Scientist: The target is a TusA family sulfurtransferase from Acetobacteraceae: MQRINIAEMPPHDRAIDITGETCPMTFVRTRLALDSLPEGAILLVRLTGTDPRANVPRAAADQGHDLLDMFDLDDGSAVLVIRKGTA

The starting antibody Fv, with heavy (HC) and light (LC) chains each numbered sequentially, is: VH: QVQLVQSGAEVKKPGASVKVSCKASGYKIMVFAINWMRQAPGQGLEWMGWIQQLRNRIKYADKFQGRVTFTLDTSISTAYMELSRLRSDDTAVYYCARFFTFGGEPSRYWGQGTLVTVSS VL: DVVMTQSPLSLPVTLGQPASISCRSSQSLLDDDGDTYLHWYLQKPGQSPQLLIYKVSNRASGVPDRFSGSGSGTDFTLKISRVEAEDVGVYYCMQSDDDTLTFGQGTKLEIK

Modelled complex:
Amino acid sequence: MQRINIAEMPPHDRAIDITGETCPMTFVRTRLALDSLPEGAILLVRLTGTDPRANVPRAAADQGHDLLDMFDLDDGSAVLVIRKGTA
Amino acid sequence: QVQLVQSGAEVKKPGASVKVSCKASGYKIMVFAINWMRQAPGQGLEWMGWIQQLRNRIKYADKFQGRVTFTLDTSISTAYMELSRLRSDDTAVYYCARFFTFGGEPSRYWGQGTLVTVSS
Amino acid sequence: DVVMTQSPLSLPVTLGQPASISCRSSQSLLDDDGDTYLHWYLQKPGQSPQLLIYKVSNRASGVPDRFSGSGSGTDFTLKISRVEAEDVGVYYCMQSDDDTLTFGQGTKLEIK
Repeated sequence: MQRINIAEMPPHDRAIDITGETCPMTFVRTRLALDSLPEGAILLVRLTGTDPRANVPRAAADQGHDLLDMFDLDDGSAVLVIRKGTA
Repeated sequence: QVQLVQSGAEVKKPGASVKVSCKASGYKIMVFAINWMRQAPGQGLEWMGWIQQLRNRIKYADKFQGRVTFTLDTSISTAYMELSRLRSDDTAVYYCARFFTFGGEPSRYWGQGTLVTVSS
Repeated sequence: DVVMTQSPLSLPVTLGQPASISCRSSQSLLDDDGDTYLHWYLQKPGQSPQLLIYKVSNRASGVPDRFSGSGSGTDFTLKISRVEAEDVGVYYCMQSDDDTLTFGQGTKLEIK
């Protein structure tokens, strides 16, 4: 189970780690997580690689969700902060 | 580059208040909590609490509840810590920090520290 | 709040010898088959704290392999296999559980 620590994480309602996935599972897992969330909820997505860094945010924005931030980690992965939009 | 730059050293008398600023750059201050710590001379690190704008949340450590106030001004990317009714044992270096721990190696950024000296 | 208790608080060590620092939490830091949010920091004289070990046993980037961490539940240990002069400073364990963040009292490592 993921442990939420507000002192060390952005506030969020769900977090997923897709660094072990390849297309299409990077997109599928992110979409399923967003579909399970109510409007205004926050999803953290840890991702890596050139394609997921470009495609996952684009797909989320195309579906009407807000991209609040994306920031790099020291190991070359990134964390995308998404707010569930109106559906 | 993520960077946290704090206001300069202050000297205060007992009973006064101090307000330390922490300007963030290289990331969106609204998204992360800003943690506040202090370290008295020759003593250990002491967590004072955090403020987080995205969900409008503040947490104060029990020891400081009632004397400390955290605020944010997101328009200038600056966090503030105000400690009131100062005592000599509030003399310390005060730090702001942004931490992140999720999945891999933690990301941690500290301000340079602000020395607050409380003396008669 | 979770209380973190370190021992010893003062650790004089002969150069080249091993050192061991213990940290105990007032409640378990283990979630259900998940991560344990227990970290170790070193604060060298005149510097900000720097991360050594995260999540019990993982060395941060650039930390020499003579540093190791172990433990579970409420009991944790930092070991230095051979102390070097650059290792002088104060070592802190820190928990980052739930919505709080607490440090142990610190262990001052000195070369005798």

All structures and binding effects here are computed, not measured.

Are tyrosine in place of HC Gln52, lysine in place of HC Phe99 and leucine in place of LC Asp98 expected to increase affinity?

Colleague: No; a decrease is expected. HC Gln52 and Phe99 originally rest against target Pro11 and Glu8, respectively, while LC Asp98 only grazes the target. The mutant cannot be placed reliably, so contacts don't reveal which swap hurts.

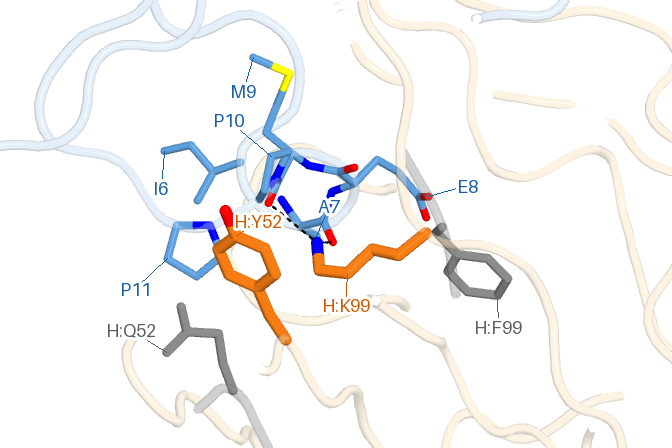
The HC Gln52 and Phe99 swaps near target Glu8 and Pro11, with old side chains gray, new ones orange and target residues blue. Here and below, any dashes link polar atoms that lie close in one sampled model; some don't hold up in repeat predictions, and the text doesn't count them.

Scientist: Predict the consequence of alanine in place of LC Ser96.

Colleague: Probably stronger engagement, making this the current lead. Alanine gives up a hydrogen bond to target Glu8 but still touches it and keeps the backbone bond to target Asn5. LC Leu101 now reaches target Glu8, and LC Asp32 meets target Gln2, so the smaller side chain may allow a closer fit.

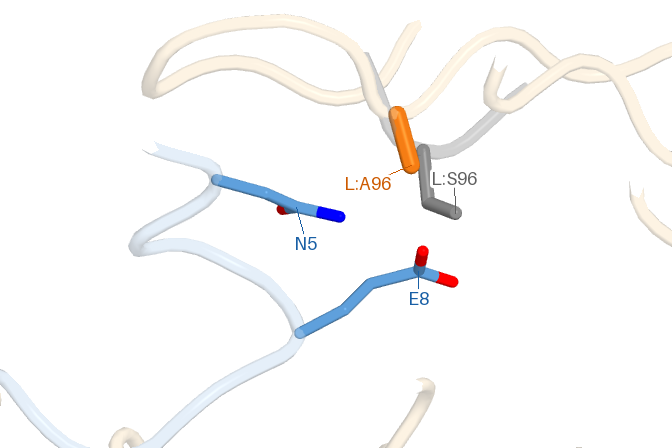
Alanine in place of LC Ser96, beside target Asn5 and Glu8.

Scientist: Assess whether alanine in place of HC Arg108, serine in place of LC Ala96 and leucine in place of LC Asp97 damage binding.

Colleague: They do; predicted binding suffers. No dependable structure emerges, but the swaps remove the charges behind two salt bridges, HC Arg108 to target Glu8 and LC Asp97 to target Arg3. That plausibly adds to the cost of restoring serine.

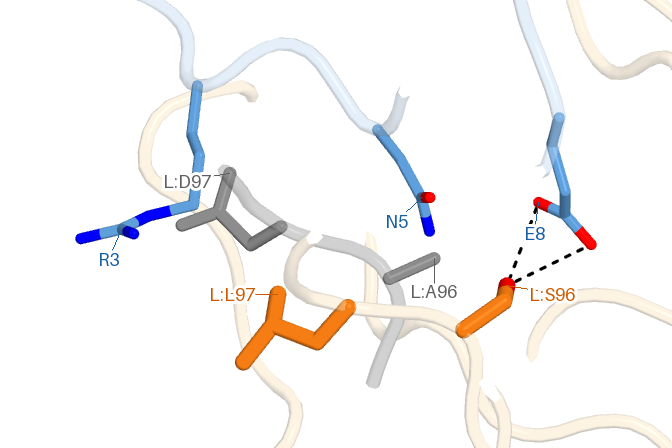
The LC Ala96 and Asp97 swaps, with target Arg3, Asn5 and Glu8.

Scientist: Should isoleucine in place of HC Arg55, tryptophan in place of HC Phe99 and arginine in place of LC Tyr37 increase affinity?

Colleague: No; a decrease is expected. LC Arg37 gains a salt bridge to target Glu8, but HC Trp99 only brushes that residue. HC Ile55 stays against target Pro11 yet cannot pair with target Asp13. The losses may outweigh the new bridge.

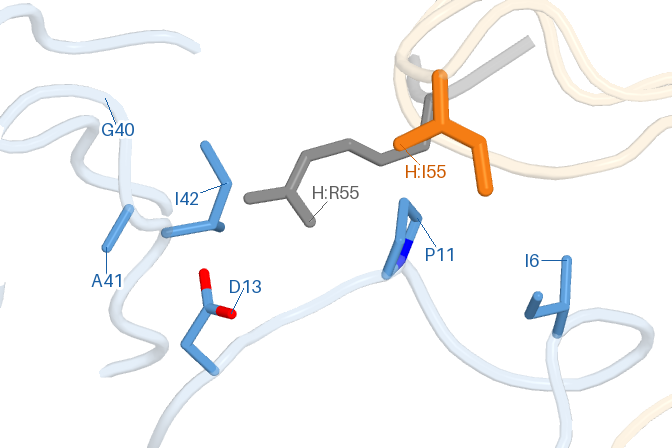
Isoleucine in place of HC Arg55, near target Pro11, Asp13 and Ile42.

Scientist: Predict the effect of asparagine in place of HC Lys28, tyrosine in place of HC Val31 and serine in place of LC Asp32.

Colleague: Probably stronger engagement, and all three enter the current lead. HC Asn28 loses lysine's contacts with target Leu68 and Asp69, but HC Tyr31 hydrogen-bonds to that aspartate and lies against target Phe71. LC Ser32 adds a backbone bond to target Arg3. No swap can be credited alone.

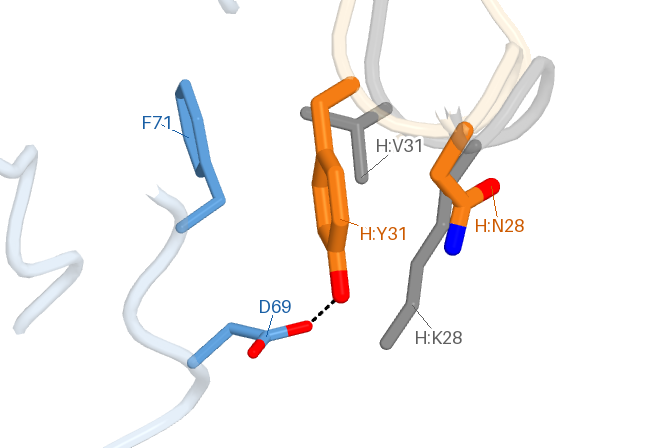
The HC Lys28 and Val31 swaps near target Asp69 and Phe71, with the old binder overlaid on the new pose.

Scientist: Do proline in place of HC Arg55, arginine in place of HC Thr101 and methionine in place of LC Leu101 damage binding?

Colleague: They do; predicted binding suffers greatly, and the mutant's placement is uncertain. In the current lead, HC Thr101 holds target Glu8 through both backbone and side chain, HC Arg55 touches target Pro11 and Ile42, and LC Leu101 touches target Ala7. A long arginine may not fit threonine's site.

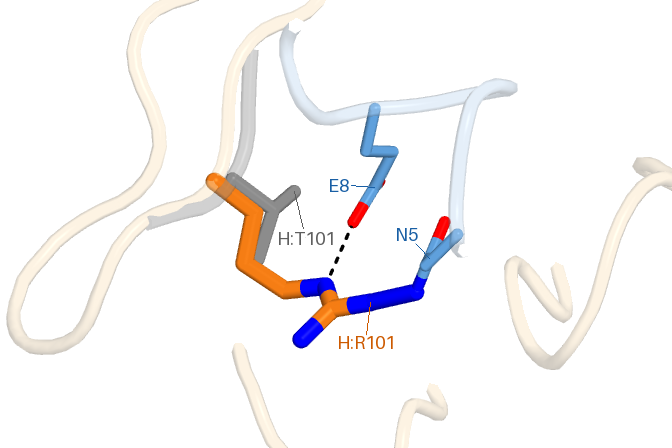
Arginine in place of HC Thr101, beside target Asn5 and Glu8.

Scientist: Are tryptophan in place of HC Gln52, methionine in place of HC Leu54 and valine in place of HC Phe100 expected to raise affinity?

Colleague: No; a large decrease is expected. HC Phe100 covers target Pro10, Phe71 and Leu73, HC Leu54 shares that proline, and HC Gln52 skims it. This hydrophobic packing may be disrupted, though there is no trustworthy mutant structure to show it.

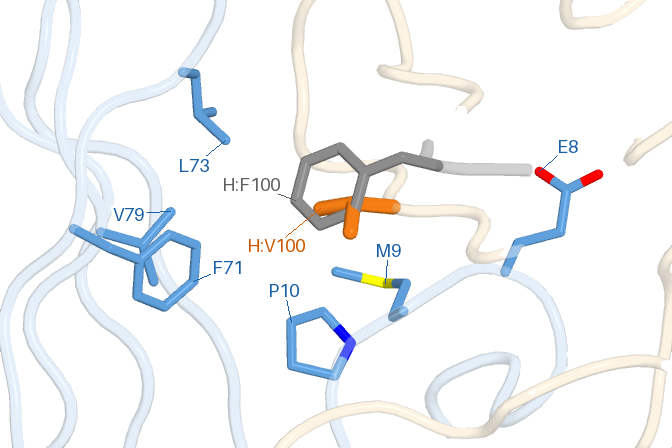
Valine in place of HC Phe100, near target Pro10, Phe71 and Leu73.

Scientist: Predict the consequence of leucine in place of HC Phe100 alone.

Colleague: Probably much weaker engagement. Leucine retains target Pro10 and Leu73 but loses target Phe71, suggesting that this pose needs the ring to span the patch.

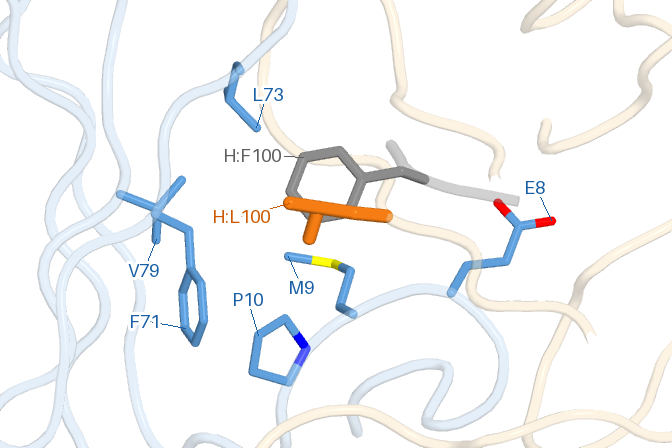
Leucine in place of HC Phe100, near target Pro10, Phe71 and Leu73.

Scientist: Assess whether that same leucine damages binding alongside valine in place of HC Tyr31 and glutamate in place of HC Arg57.

Colleague: It doesn't; predicted binding improves, and this becomes the current lead. The pose shifts, and HC Leu100 now meets target Phe71. HC Val31 settles against target Pro10, Leu68 and Val81, HC Asn28 bonds to the backbone of target Leu68, and HC Glu57 gives up arginine's contact with target Pro11. Leucine's effect apparently depends on its neighbours.

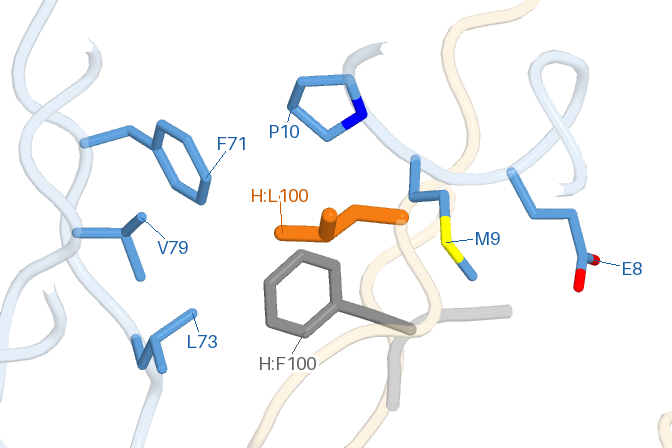
Leucine in place of HC Phe100, with target Met9, Pro10 and Phe71.

Scientist: Should arginine in place of HC Tyr27, leucine in place of HC Val31 and tyrosine in place of LC Leu101 increase affinity?

Colleague: No; a large decrease is expected. HC Leu31 loses target Pro10 and Val81, and HC Arg27 finds no lasting partner. LC Tyr101 adds a hydrogen bond to target Glu8, but HC Asn28 and Asn35 lose theirs to the target backbone, perhaps displaced by the added bulk.

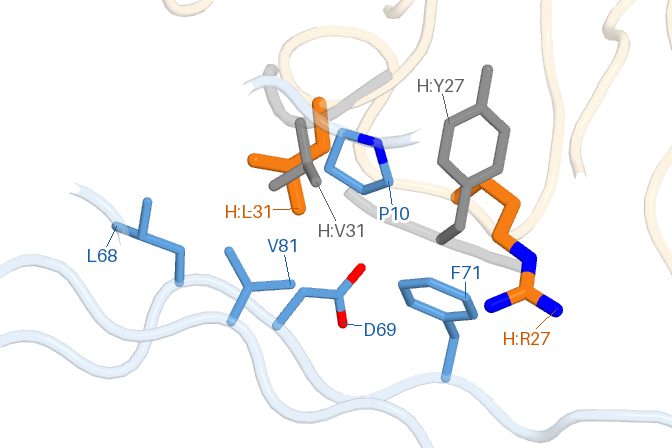
The HC Tyr27 and Val31 swaps, near target Pro10, Leu68 and Asp69.

Scientist: Predict the effect of tyrosine in place of HC Phe99.

Colleague: Probably weaker engagement. The ring stays against target Glu8, but backbone bonds from HC Gly103 to target Arg46 and from LC Asp98 to target Asn5 disappear. Accommodating the hydroxyl may disturb both loops.

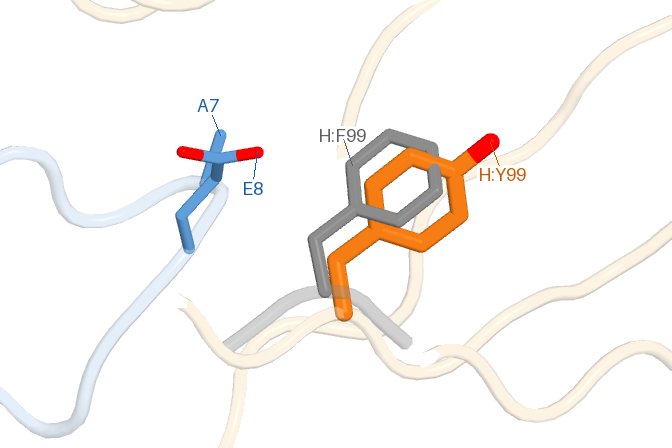
Tyrosine in place of HC Phe99, beside target Ala7 and Glu8.

Scientist: Does aspartate in place of LC Ser32 damage binding?

Colleague: It doesn't; predicted binding is about the same, and the current lead keeps serine. Aspartate makes firmer contact, with target Met1 and Gln2, while LC Asp98 loses its bond to target Asn5, possibly an even trade.

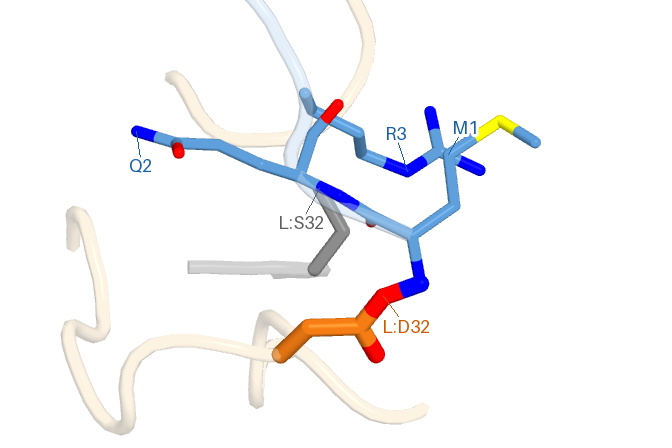
Aspartate in place of LC Ser32, beside target Met1, Gln2 and Arg3.

Scientist: Are tyrosine in place of HC Leu54, lysine in place of HC Arg55 and asparagine in place of LC Ala96 expected to increase affinity?

Colleague: No; a large decrease is expected. HC Leu54 nestles among target Pro11, Ile42 and Leu68, HC Arg55 pairs with target Asp13, and LC Ala96 abuts target Glu8. Tyrosine and asparagine may crowd their sites, but the modelled complex is too uncertain to tell.

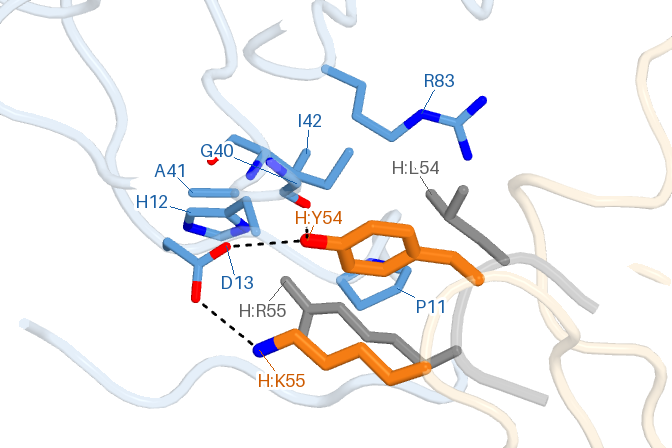
The HC Leu54 and Arg55 swaps, near target Pro11, Asp13 and Ile42.

Scientist: Predict the consequence of leucine in place of HC Phe99.

Colleague: Probably much weaker engagement. Leucine touches target Ile6 instead of Glu8, the binder shifts, and HC Asn35 and Trp50 lose their hold on target Ala7. The flat ring seems to help seat this loop of the target.

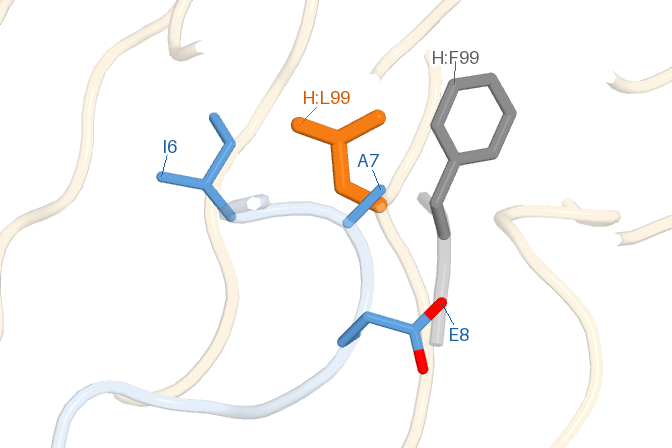
Leucine in place of HC Phe99, beside target Ile6, Ala7 and Glu8.

Scientist: Assess whether lysine in place of HC Arg55, proline in place of HC Gly103 and leucine in place of LC Asp99 damage binding.

Colleague: They do; predicted binding suffers. HC Lys55 preserves the salt bridge to target Asp13, and LC position 99 has little contact either way. HC Pro103 loses the backbone bond to target Arg46, so proline's rigidity is a plausible cause, though not an isolated one.

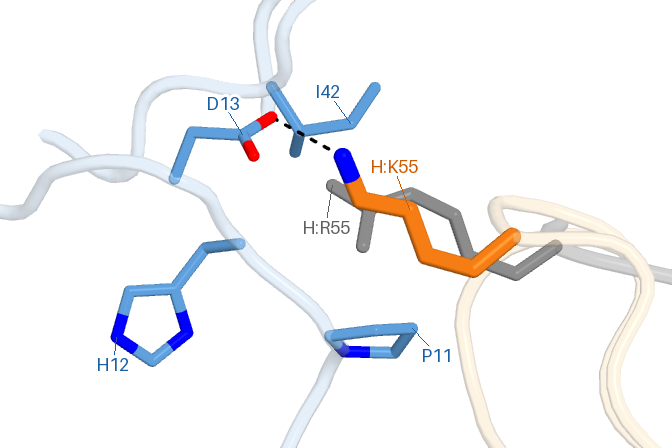
Lysine in place of HC Arg55, near target Pro11 and Asp13.

Scientist: Which design ranks best overall?

Colleague: The one carrying HC Asn28, Glu57 and Leu100 with LC Ser32 and Ala96. It is predicted to bind far better than the start, with moderate confidence in its interface: VH: QVQLVQSGAEVKKPGASVKVSCKASGYNIMVFAINWMRQAPGQGLEWMGWIQQLRNEIKYADKFQGRVTFTLDTSISTAYMELSRLRSDDTAVYYCARFLTFGGEPSRYWGQGTLVTVSS VL: DVVMTQSPLSLPVTLGQPASISCRSSQSLLDSDGDTYLHWYLQKPGQSPQLLIYKVSNRASGVPDRFSGSGSGTDFTLKISRVEAEDVGVYYCMQADDDTLTFGQGTKLEIK

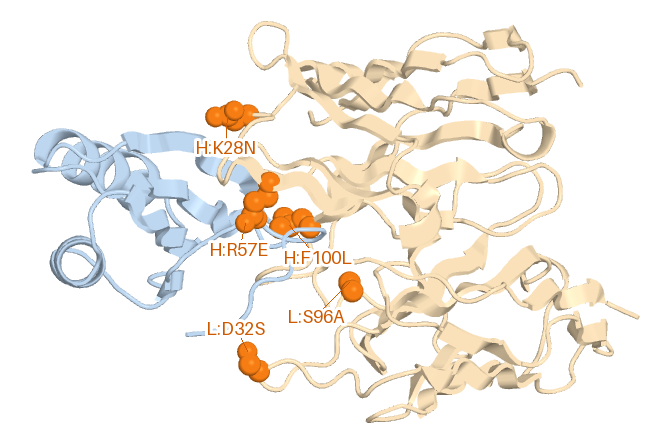
The final complex, with the target pale blue, the binder pale orange and side chains differing from the start as orange spheres.

Scientist: What does this target want from a binder?

Colleague: The predictions favor a close fit around target Ala7 and Glu8. Single swaps support a small alanine at LC 96 and phenylalanine, rather than tyrosine or leucine, at HC 99. Combined swaps suggest keeping HC Thr101's hydrogen bonds and HC Arg108's charge against that glutamate.

The target's hydrophobic surface around Pro10, Pro11, Leu68 and Phe71 appears to suit HC Val31, Leu54 and Leu100, although that last leucine is favored only with its accompanying swaps. More tentatively, the predictions favor a positive charge at HC 55 facing target Asp13 and a flexible glycine at HC 103 beside target Arg46. They argue against adding bulk at snug sites or gaining one polar contact at the expense of existing packing and backbone hydrogen bonds.